# A nanobody meets a DUF930 protein, mutant by mutant

Our target is a DUF930 domain-containing protein from Hyphomicrobiales.

Here is its sequence: MPHISAAPATLLLALVALSAGGLTAAQARSADDQMMRLEPSERIEQVCNTRAMGEVQRGQKGMHPDELVAYAYRDPVVKGAKINAPGAAVRSGGTWYHMAYECETAHEGLDVTRFHYTLGAAIPTSEWGAHYLVGQ

And here is our starting nanobody, numbered straight along the chain: QVQLVESGGGMVQPGGSLRLSCAASGFIFNVKAMSWVRRAPGKGPEWVSDINIDGSRTWYADSVKGRFTISRDNAKNTLYLQMNSLKPEDTALYYCARRNRRGLEGLSHWGQGTQVTVSS

In silico complex, binder last:
Amino acid sequence: MPHISAAPATLLLALVALSAGGLTAAQARSADDQMMRLEPSERIEQVCNTRAMGEVQRGQKGMHPDELVAYAYRDPVVKGAKINAPGAAVRSGGTWYHMAYECETAHEGLDVTRFHYTLGAAIPTSEWGAHYLVGQ
Amino acid sequence: QVQLVESGGGMVQPGGSLRLSCAASGFIFNVKAMSWVRRAPGKGPEWVSDINIDGSRTWYADSVKGRFTISRDNAKNTLYLQMNSLKPEDTALYYCARRNRRGLEGLSHWGQGTQVTVSS
């Protein structure tokens, strides 16, 4: 039987383009619609991961993040509209780095209202497999 | 809500084959490592296989290596387990699950399972 649940995961890849600059109004509405299809805690994590990559790019010379795994070393904790991800990993330039972040959201998880992070050391390539981290 | 719905179980004779599917929704499938786990009657859960986000790496328990093949179709949000050369000891309820880290404790969400029964 056809399963019409083509919904959520593939639609959200378009949102990664956000890291280069701001969204147009039309792109923001489409991104919001796609995000609203996610379970609330998943939506908060995704919105915060996107913000985290942008903050690393703005705050760390030469960094161009293209992927983030919030649970690489420890599960994030989502409480209400807030997420604490102490065991995250972020990829830039083909290298994964340890990362911790705290993020608060509003408007049903669609908007980030507060964000803090710390960037850690590069993760040795030998550890990537154990944490399901994918190279470029 | 996060949903993982397994299908494809059934009864087969020893030596037979089955292909399990797991339809995923409510999360971004193609950035999540996935796992198959089974629970035999009266026993605790046993890890079967893992696959990374793009399918470029796969891992198997020794008990199924060479007989089972895990795969994924990220365009269809679907995880698969091809099971060949089935044995009575493969009889179990098979679950797909999201894989965060190694070990059973590294699984974050489980489906409802699909029953596989191997008997003559």

All structures and binding effects here are model predictions, so experiments might tell a different story.

## I28L, N100V and R101G

Let's begin with three mutations at once. In the binder's CDR1, Ile28 rests against target Leu38 and Gln46. In CDR3, Asn100 lies against target Tyr71 and hydrogen-bonds to Asp75. Its neighbour Arg101 bonds to the target's Tyr71 backbone, runs along Ala72, Tyr73 and Arg74, and makes a salt bridge with Asp75.

The complex formed with this mutant is predicted to be far looser than with the starting design, which remains our incumbent. No reliable binding pose emerges. Neither valine nor glycine has a side chain that can bond to Asp75, a plausible cause, though we can't separate the three mutations.

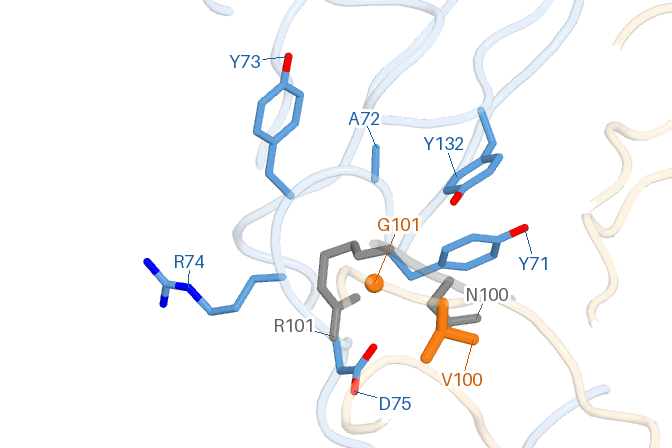
R101G and N100V are overlaid on the earlier pose near target Tyr71 and Asp75, with old side chains gray, new ones orange and target residues blue. Only one of the repeated predictions is pictured each time, with dashes for its possible hydrogen bonds; the text counts only contacts that most of the models share.

## D54P, R99Q and R102Y

Binder Asp54 only grazes target Val134. Binder Arg99 and Arg102 both lean on target Tyr132, and Arg102 also reaches Ala130.

Assuming the binder acquires these mutations, we expect a much less stable complex. Its placement becomes uncertain. Perhaps the packing around Tyr132 is disturbed, or perhaps proline strains CDR2.

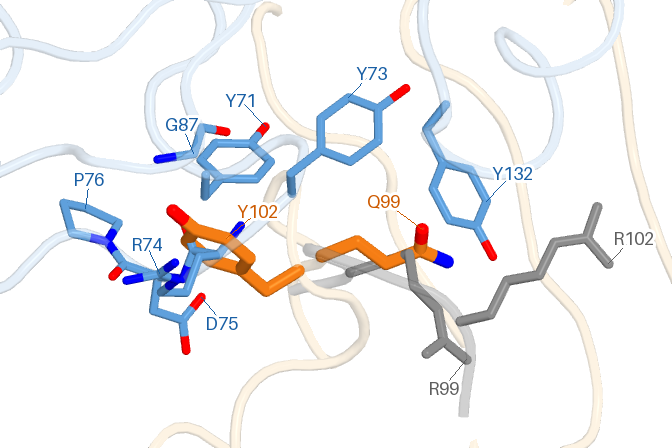
R102Y and R99Q are superimposed on the earlier pose, with target Tyr71, Asp75 and Tyr132.

## R101E

Now we reverse a single charge, at the binder arginine that holds the target's Tyr71 backbone and Asp75.

The R101E form is predicted to grip the target far less tightly, with no dependable pose. The likely reason is that glutamate cannot donate arginine's hydrogen bonds and would bring a negative charge up to Asp75.

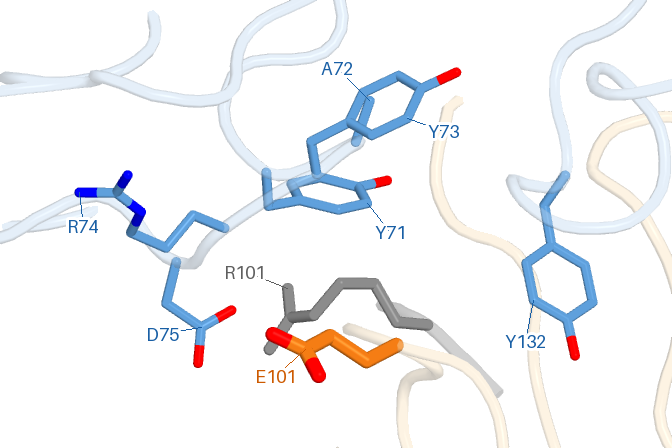
R101E is laid onto the earlier pose beside target Tyr71 through Asp75.

## G26L, F27R and R99W

Binder Gly26 shares a backbone hydrogen bond with target Glu39. Phe27 sits against target Glu42, and Arg99 against target Tyr132.

Given these mutations, predicted binding drops sharply, and we have no trustworthy contacts to inspect. Leucine may resist a backbone shape that glycine allows, or tryptophan may crowd Tyr132. Losing the ring of Phe27 could matter too.

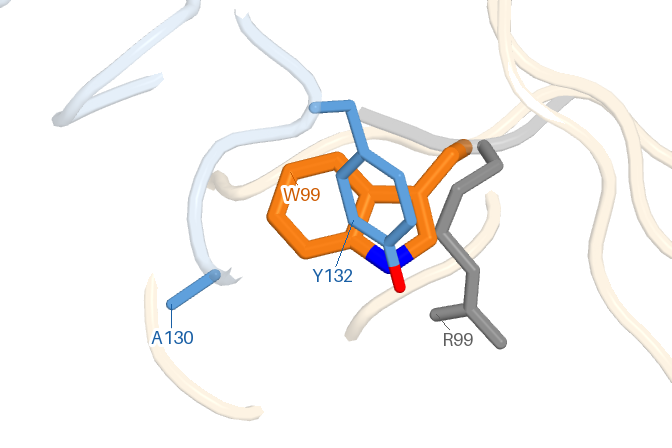
R99W is overlaid on the earlier pose with target Ala130 and Tyr132.

## I28D, N100S and R101Q

We return to binder Ile28, against target Leu38 and Gln46, and to Asn100 and Arg101, which share target Tyr71 and Asp75. This time all the replacements are polar.

With these mutations, the modelled complex seems much more loosely bound, and its geometry is unresolved. Glutamine can donate hydrogen bonds but cannot make a salt bridge, while aspartate looks a poor partner for the greasy Leu38. Either could contribute.

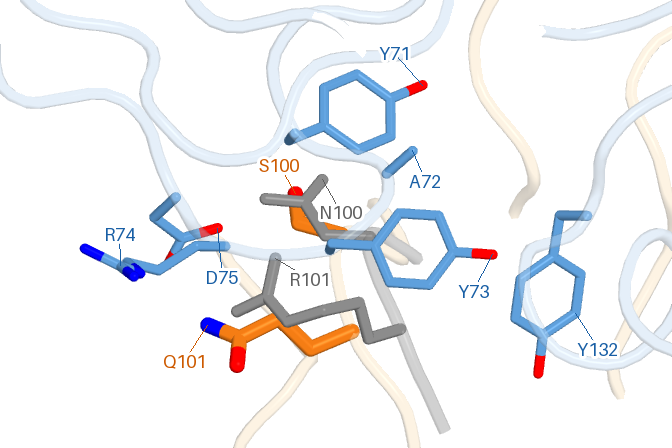
R101Q and N100S are placed on the earlier pose near target Tyr71 through Asp75.

## I28F, K32R and N100V

Here we enlarge binder Ile28, beside target Leu38 and Gln46, and Lys32, beside target Tyr71. We also give valine the place of Asn100, a partner of target Tyr71 and Asp75.

The resulting complex is computed to be far looser than the incumbent's, without a convincing pose. Keeping Arg101 is evidently not enough. Crowding in CDR1 and the loss of Asn100's hydrogen bond are both candidates.

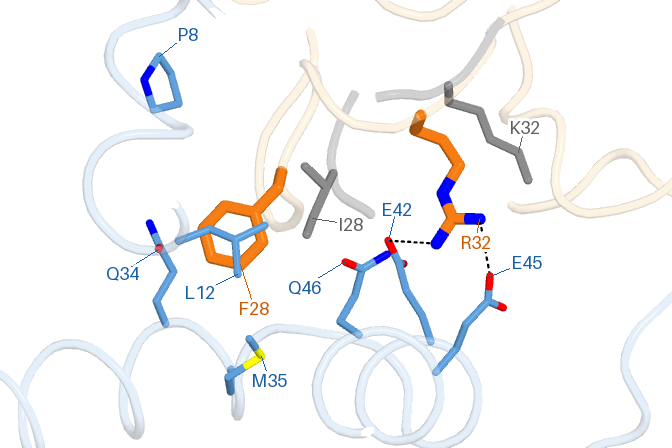
I28F and K32R appear with target residues including Met35, Glu42, Glu45 and Gln46.

## F27Y and D54S

This mutant adds a hydroxyl to binder Phe27, which lies on target Glu42, and removes the charge of binder Asp54, which skims target Val134.

If the binder takes on both, the complex should be less stable, by a smaller predicted margin than we have seen so far. The pose is uncertain, so the contacts offer no explanation.

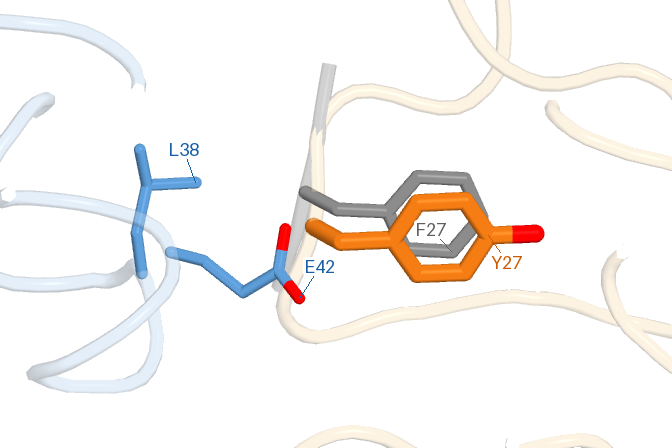
F27Y is shown with target Leu38 and Glu42.

## V31Q and I53G

Binder Val31 hydrogen-bonds to target Tyr71 through its backbone. Over in CDR2, Ile53 presses against target Val134.

The V31Q, I53G form is predicted to grip the target more tightly, and it becomes the incumbent. Gln31 keeps the backbone bond and adds a hydrogen bond to target Gln46, while Gly53 hardly reaches Val134. The pose shifts, and binder Trp59 now meets target Gly129. Glutamine's long, polar side chain suits a partner like Gln46, which may explain the gain, but trimming Ile53 could also help the binder settle.

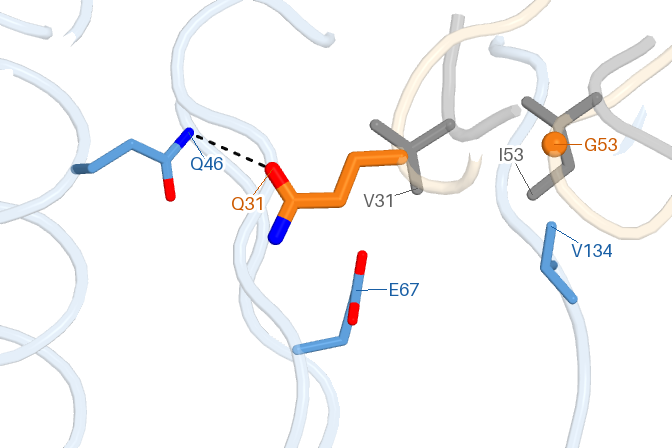
V31Q and I53G are shown with target Gln46, Glu67 and Val134.

## Q31N and N100V

From that incumbent, we shorten Gln31, which bonds to target Gln46 and Tyr71. We also replace Asn100, still against target Tyr71 and bonded to Asp75.

Given this pair, computed binding falls steeply, and the binder has no well-defined position. Asparagine may fall short of Gln46, though the missing bond to Asp75, a loss we would expect in every N100V mutant, could be enough.

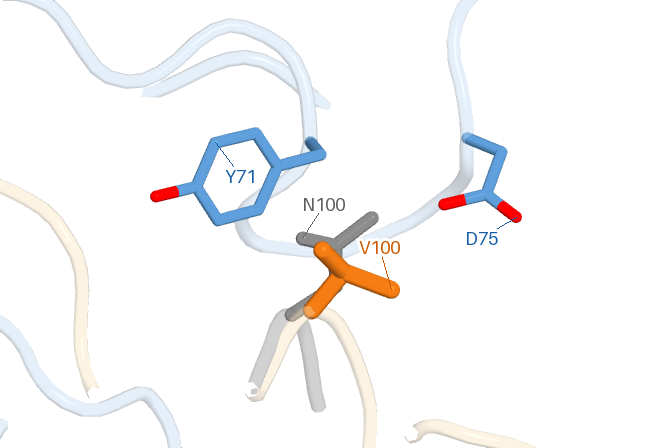
N100V is superimposed on the earlier pose with target Tyr71 and Asp75.

## G26D and R101Y

In the incumbent, Gly26 just brushes target Arg37, Leu38, Glu39 and Glu42. Arg101 still spans the target loop from Tyr71 to Asp75.

With both mutations, the predicted complex seems far more loosely bound, and no pose is reliable. Tyrosine offers bulk but no positive charge for Asp75, and an aspartate near two target glutamates may add repulsion.

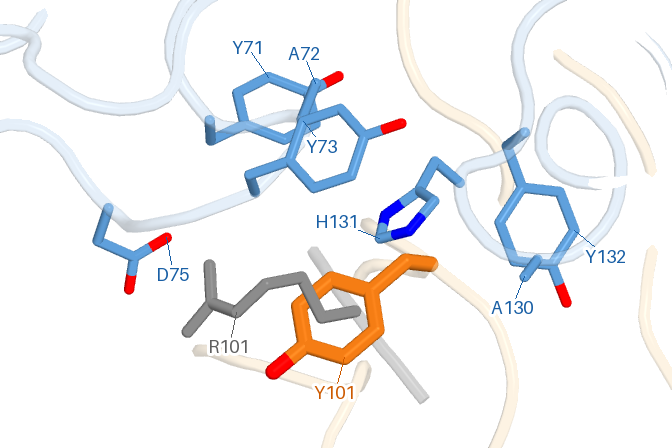
R101Y appears with target Tyr71, Tyr73, Asp75 and Tyr132.

## N100R and R102Y

Now we mutate both neighbours of binder Arg101. Asn100 engages target Tyr71 and Asp75, and Arg102 lies against target Ala130 and Tyr132.

The complex with this mutant is expected to be much looser than the incumbent's, and we can't assign new contacts. An extra arginine near Asp75 sounds attractive, but it may not fit where a compact amide does. R102Y could equally be responsible.

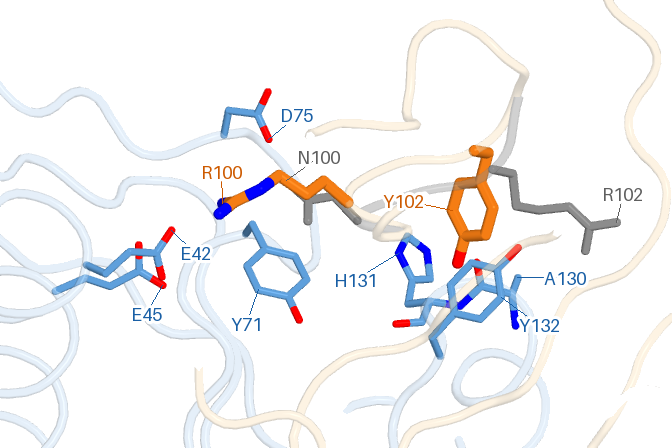
R102Y and N100R are overlaid on the earlier pose with target Glu42, Tyr71, Asp75 and Tyr132.

## S56V, W59N and H109N

Binder Ser56 and His109 have no lasting contact with the target. Trp59, in CDR2, rests on target Gly129 and Tyr132.

Assuming the binder acquires all three, we predict a more stable complex, so we carry them forward. None of the new residues touches the target consistently. The pose shifts again, and binder Gln31 loses its backbone bond to target Tyr71. The contacts don't explain this gain.

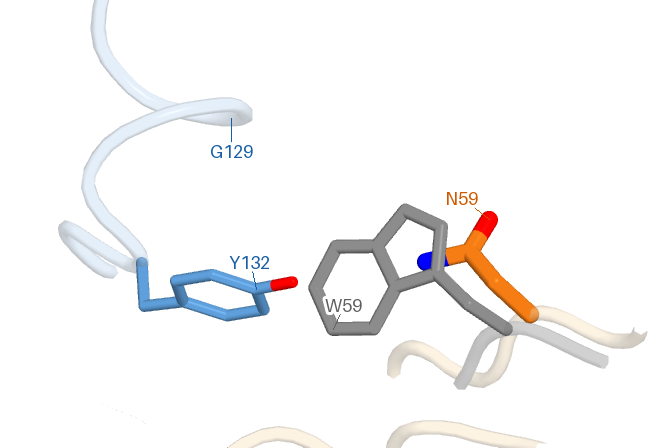
W59N is shown with target Gly129 and Tyr132.

## D50N and R101N

Binder Asp50 both touches and hydrogen-bonds to target Tyr132, while Arg101 holds the target's Tyr71 backbone and Asp75. Each becomes a neutral amide.

This form is modelled as gripping far less tightly, with no settled pose. Asparagine lacks arginine's reach and charge, which could account for the whole loss, so we learn little about Asp50.

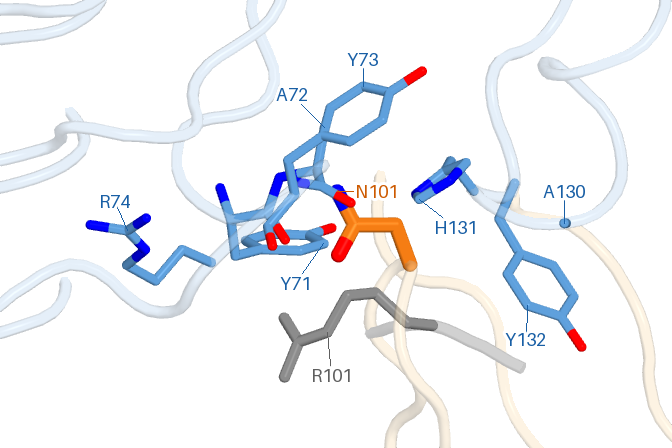
R101N is laid onto the earlier pose with target Tyr71 through Arg74 and Tyr132.

## I28V, R101L and R102V

At this point binder Ile28 touches target Leu38, and Arg101 keeps its hold on target Tyr71 through Asp75. Arg102 lies against target Ala130, their backbones hydrogen-bonded.

Given these aliphatic replacements, predicted binding drops a long way, and the arrangement of the partners is unclear. Presumably hydrophobic surface cannot stand in for Arg101's polar bonds, although the other two mutations may share the blame.

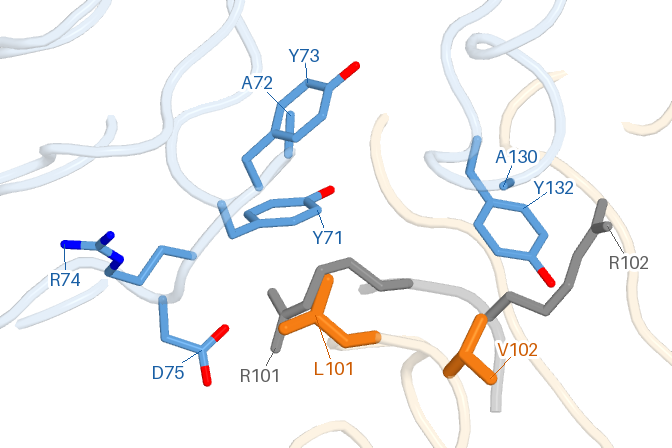
R101L and R102V are placed on the earlier pose with target Tyr71, Asp75, Ala130 and Tyr132.

## D54I and N100S

Binder Asp54 makes only glancing contact with target Val134, whereas Asn100 sits on target Tyr71 and bonds to Asp75.

With this pair, the computed complex seems much more loosely bound and gives us no secure pose. Serine is polar but may be too short to serve both partners. We can't exclude an effect of isoleucine on CDR2.

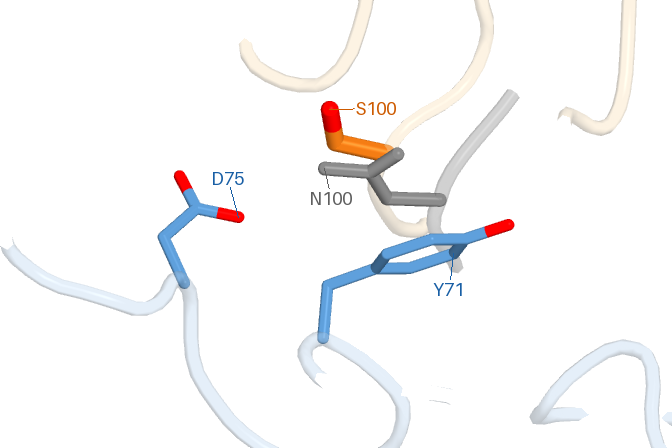
N100S appears with target Tyr71 and Asp75.

## R101K

Here we swap one positive side chain for another. Binder Arg101, remember, bonds to the target's Tyr71 backbone, lies along Ala72 to Arg74, and pairs with Asp75.

The complex bearing R101K is predicted to be far looser than the incumbent's, and its pose is unreliable. So charge alone appears insufficient. Arginine's flat guanidinium group donates hydrogen bonds in several directions, and a need for that geometry would fit every replacement we've seen here.

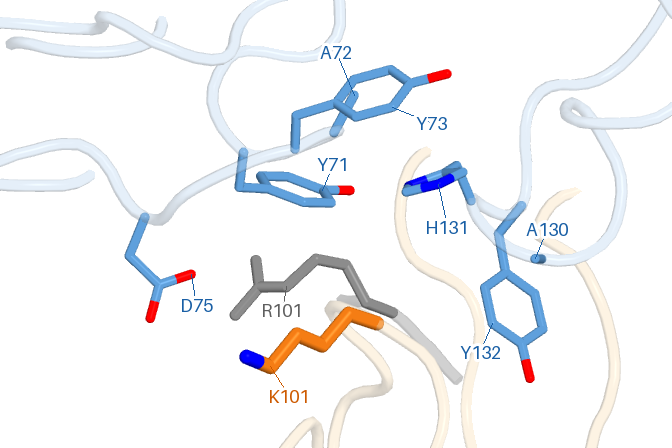
R101K is shown with target Tyr71, Tyr73, Asp75 and Tyr132.

## R99A

Binder Arg99 leans on target Tyr132. Alanine cuts its side chain back to a methyl group.

Once the binder acquires R99A, we expect a more stable complex, and this mutant becomes the incumbent. Ala99 still contacts Tyr132. Elsewhere, binder Gln1 regains a backbone hydrogen bond to target Glu39, and Arg102 adds a bond to the backbone of target Gly129. This gain belongs to a single mutation, and the likely reason is that a small side chain preserves the packing while letting CDR3 settle. That fits the earlier mutants with bulkier glutamine or tryptophan here, though both carried other mutations.

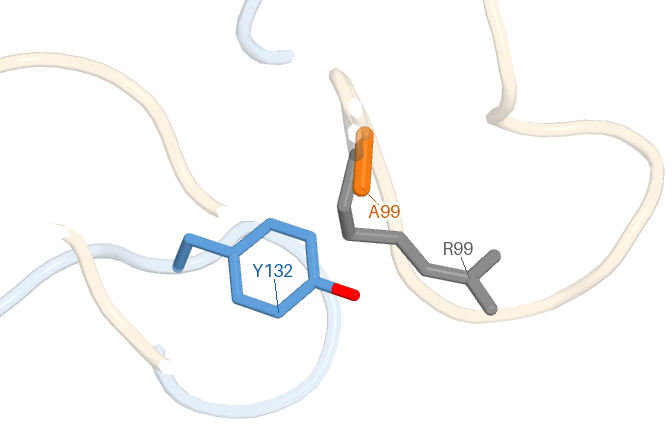
R99A is shown with target Tyr132.

## V31Q, I53G, S56V, W59N, R99A and H109N together

Our best design carries these six mutations. It is predicted to bind far better than the starting nanobody, and its interface is modelled with confidence.

Here is its sequence: QVQLVESGGGMVQPGGSLRLSCAASGFIFNQKAMSWVRRAPGKGPEWVSDINGDGVRTNYADSVKGRFTISRDNAKNTLYLQMNSLKPEDTALYYCARANRRGLEGLSNWGQGTQVTVSS

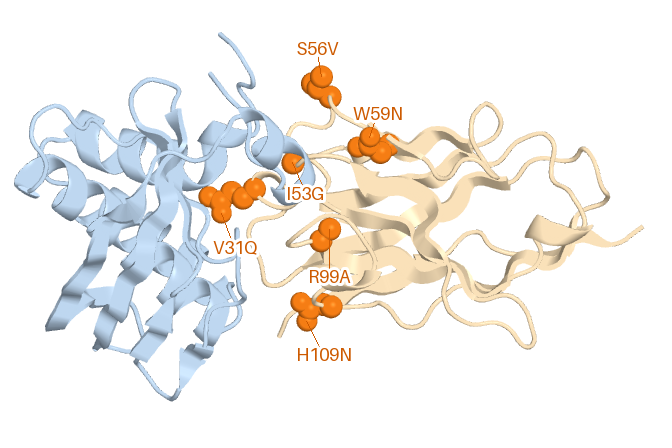
The whole complex shows the target in pale blue and the binder in pale orange, with side chains that differ from the start as orange spheres.

So what does this target want? Most clearly, the predictions favor arginine at binder position 101, bridging the target's Tyr71 backbone and Asp75. They also favor keeping Asn100 against those same residues and Arg102 against target Gly129, Ala130 and Tyr132, although neither is mutated alone. Around target Tyr132, they favor a small side chain at 99, alongside binder Ala33 and the hydrogen-bonding Asp50.

In CDR1, the favored design offers the Gly26 backbone to target Glu39, aromatic Phe27 to Glu42, hydrophobic Ile28 to Leu38, the Gln31 amide to Gln46 and Lys32 to Tyr71. Binder Arg98 adds a salt bridge with target Glu42. Large side chains at binder positions 53 and 59 appear dispensable, at least with the accompanying mutations.

The predictions argue against replacing Arg101, even with lysine, and against bulk at 99. More tentatively, they argue against disturbing binder Asn100, Arg102 or the stretch from Gly26 to Ile28.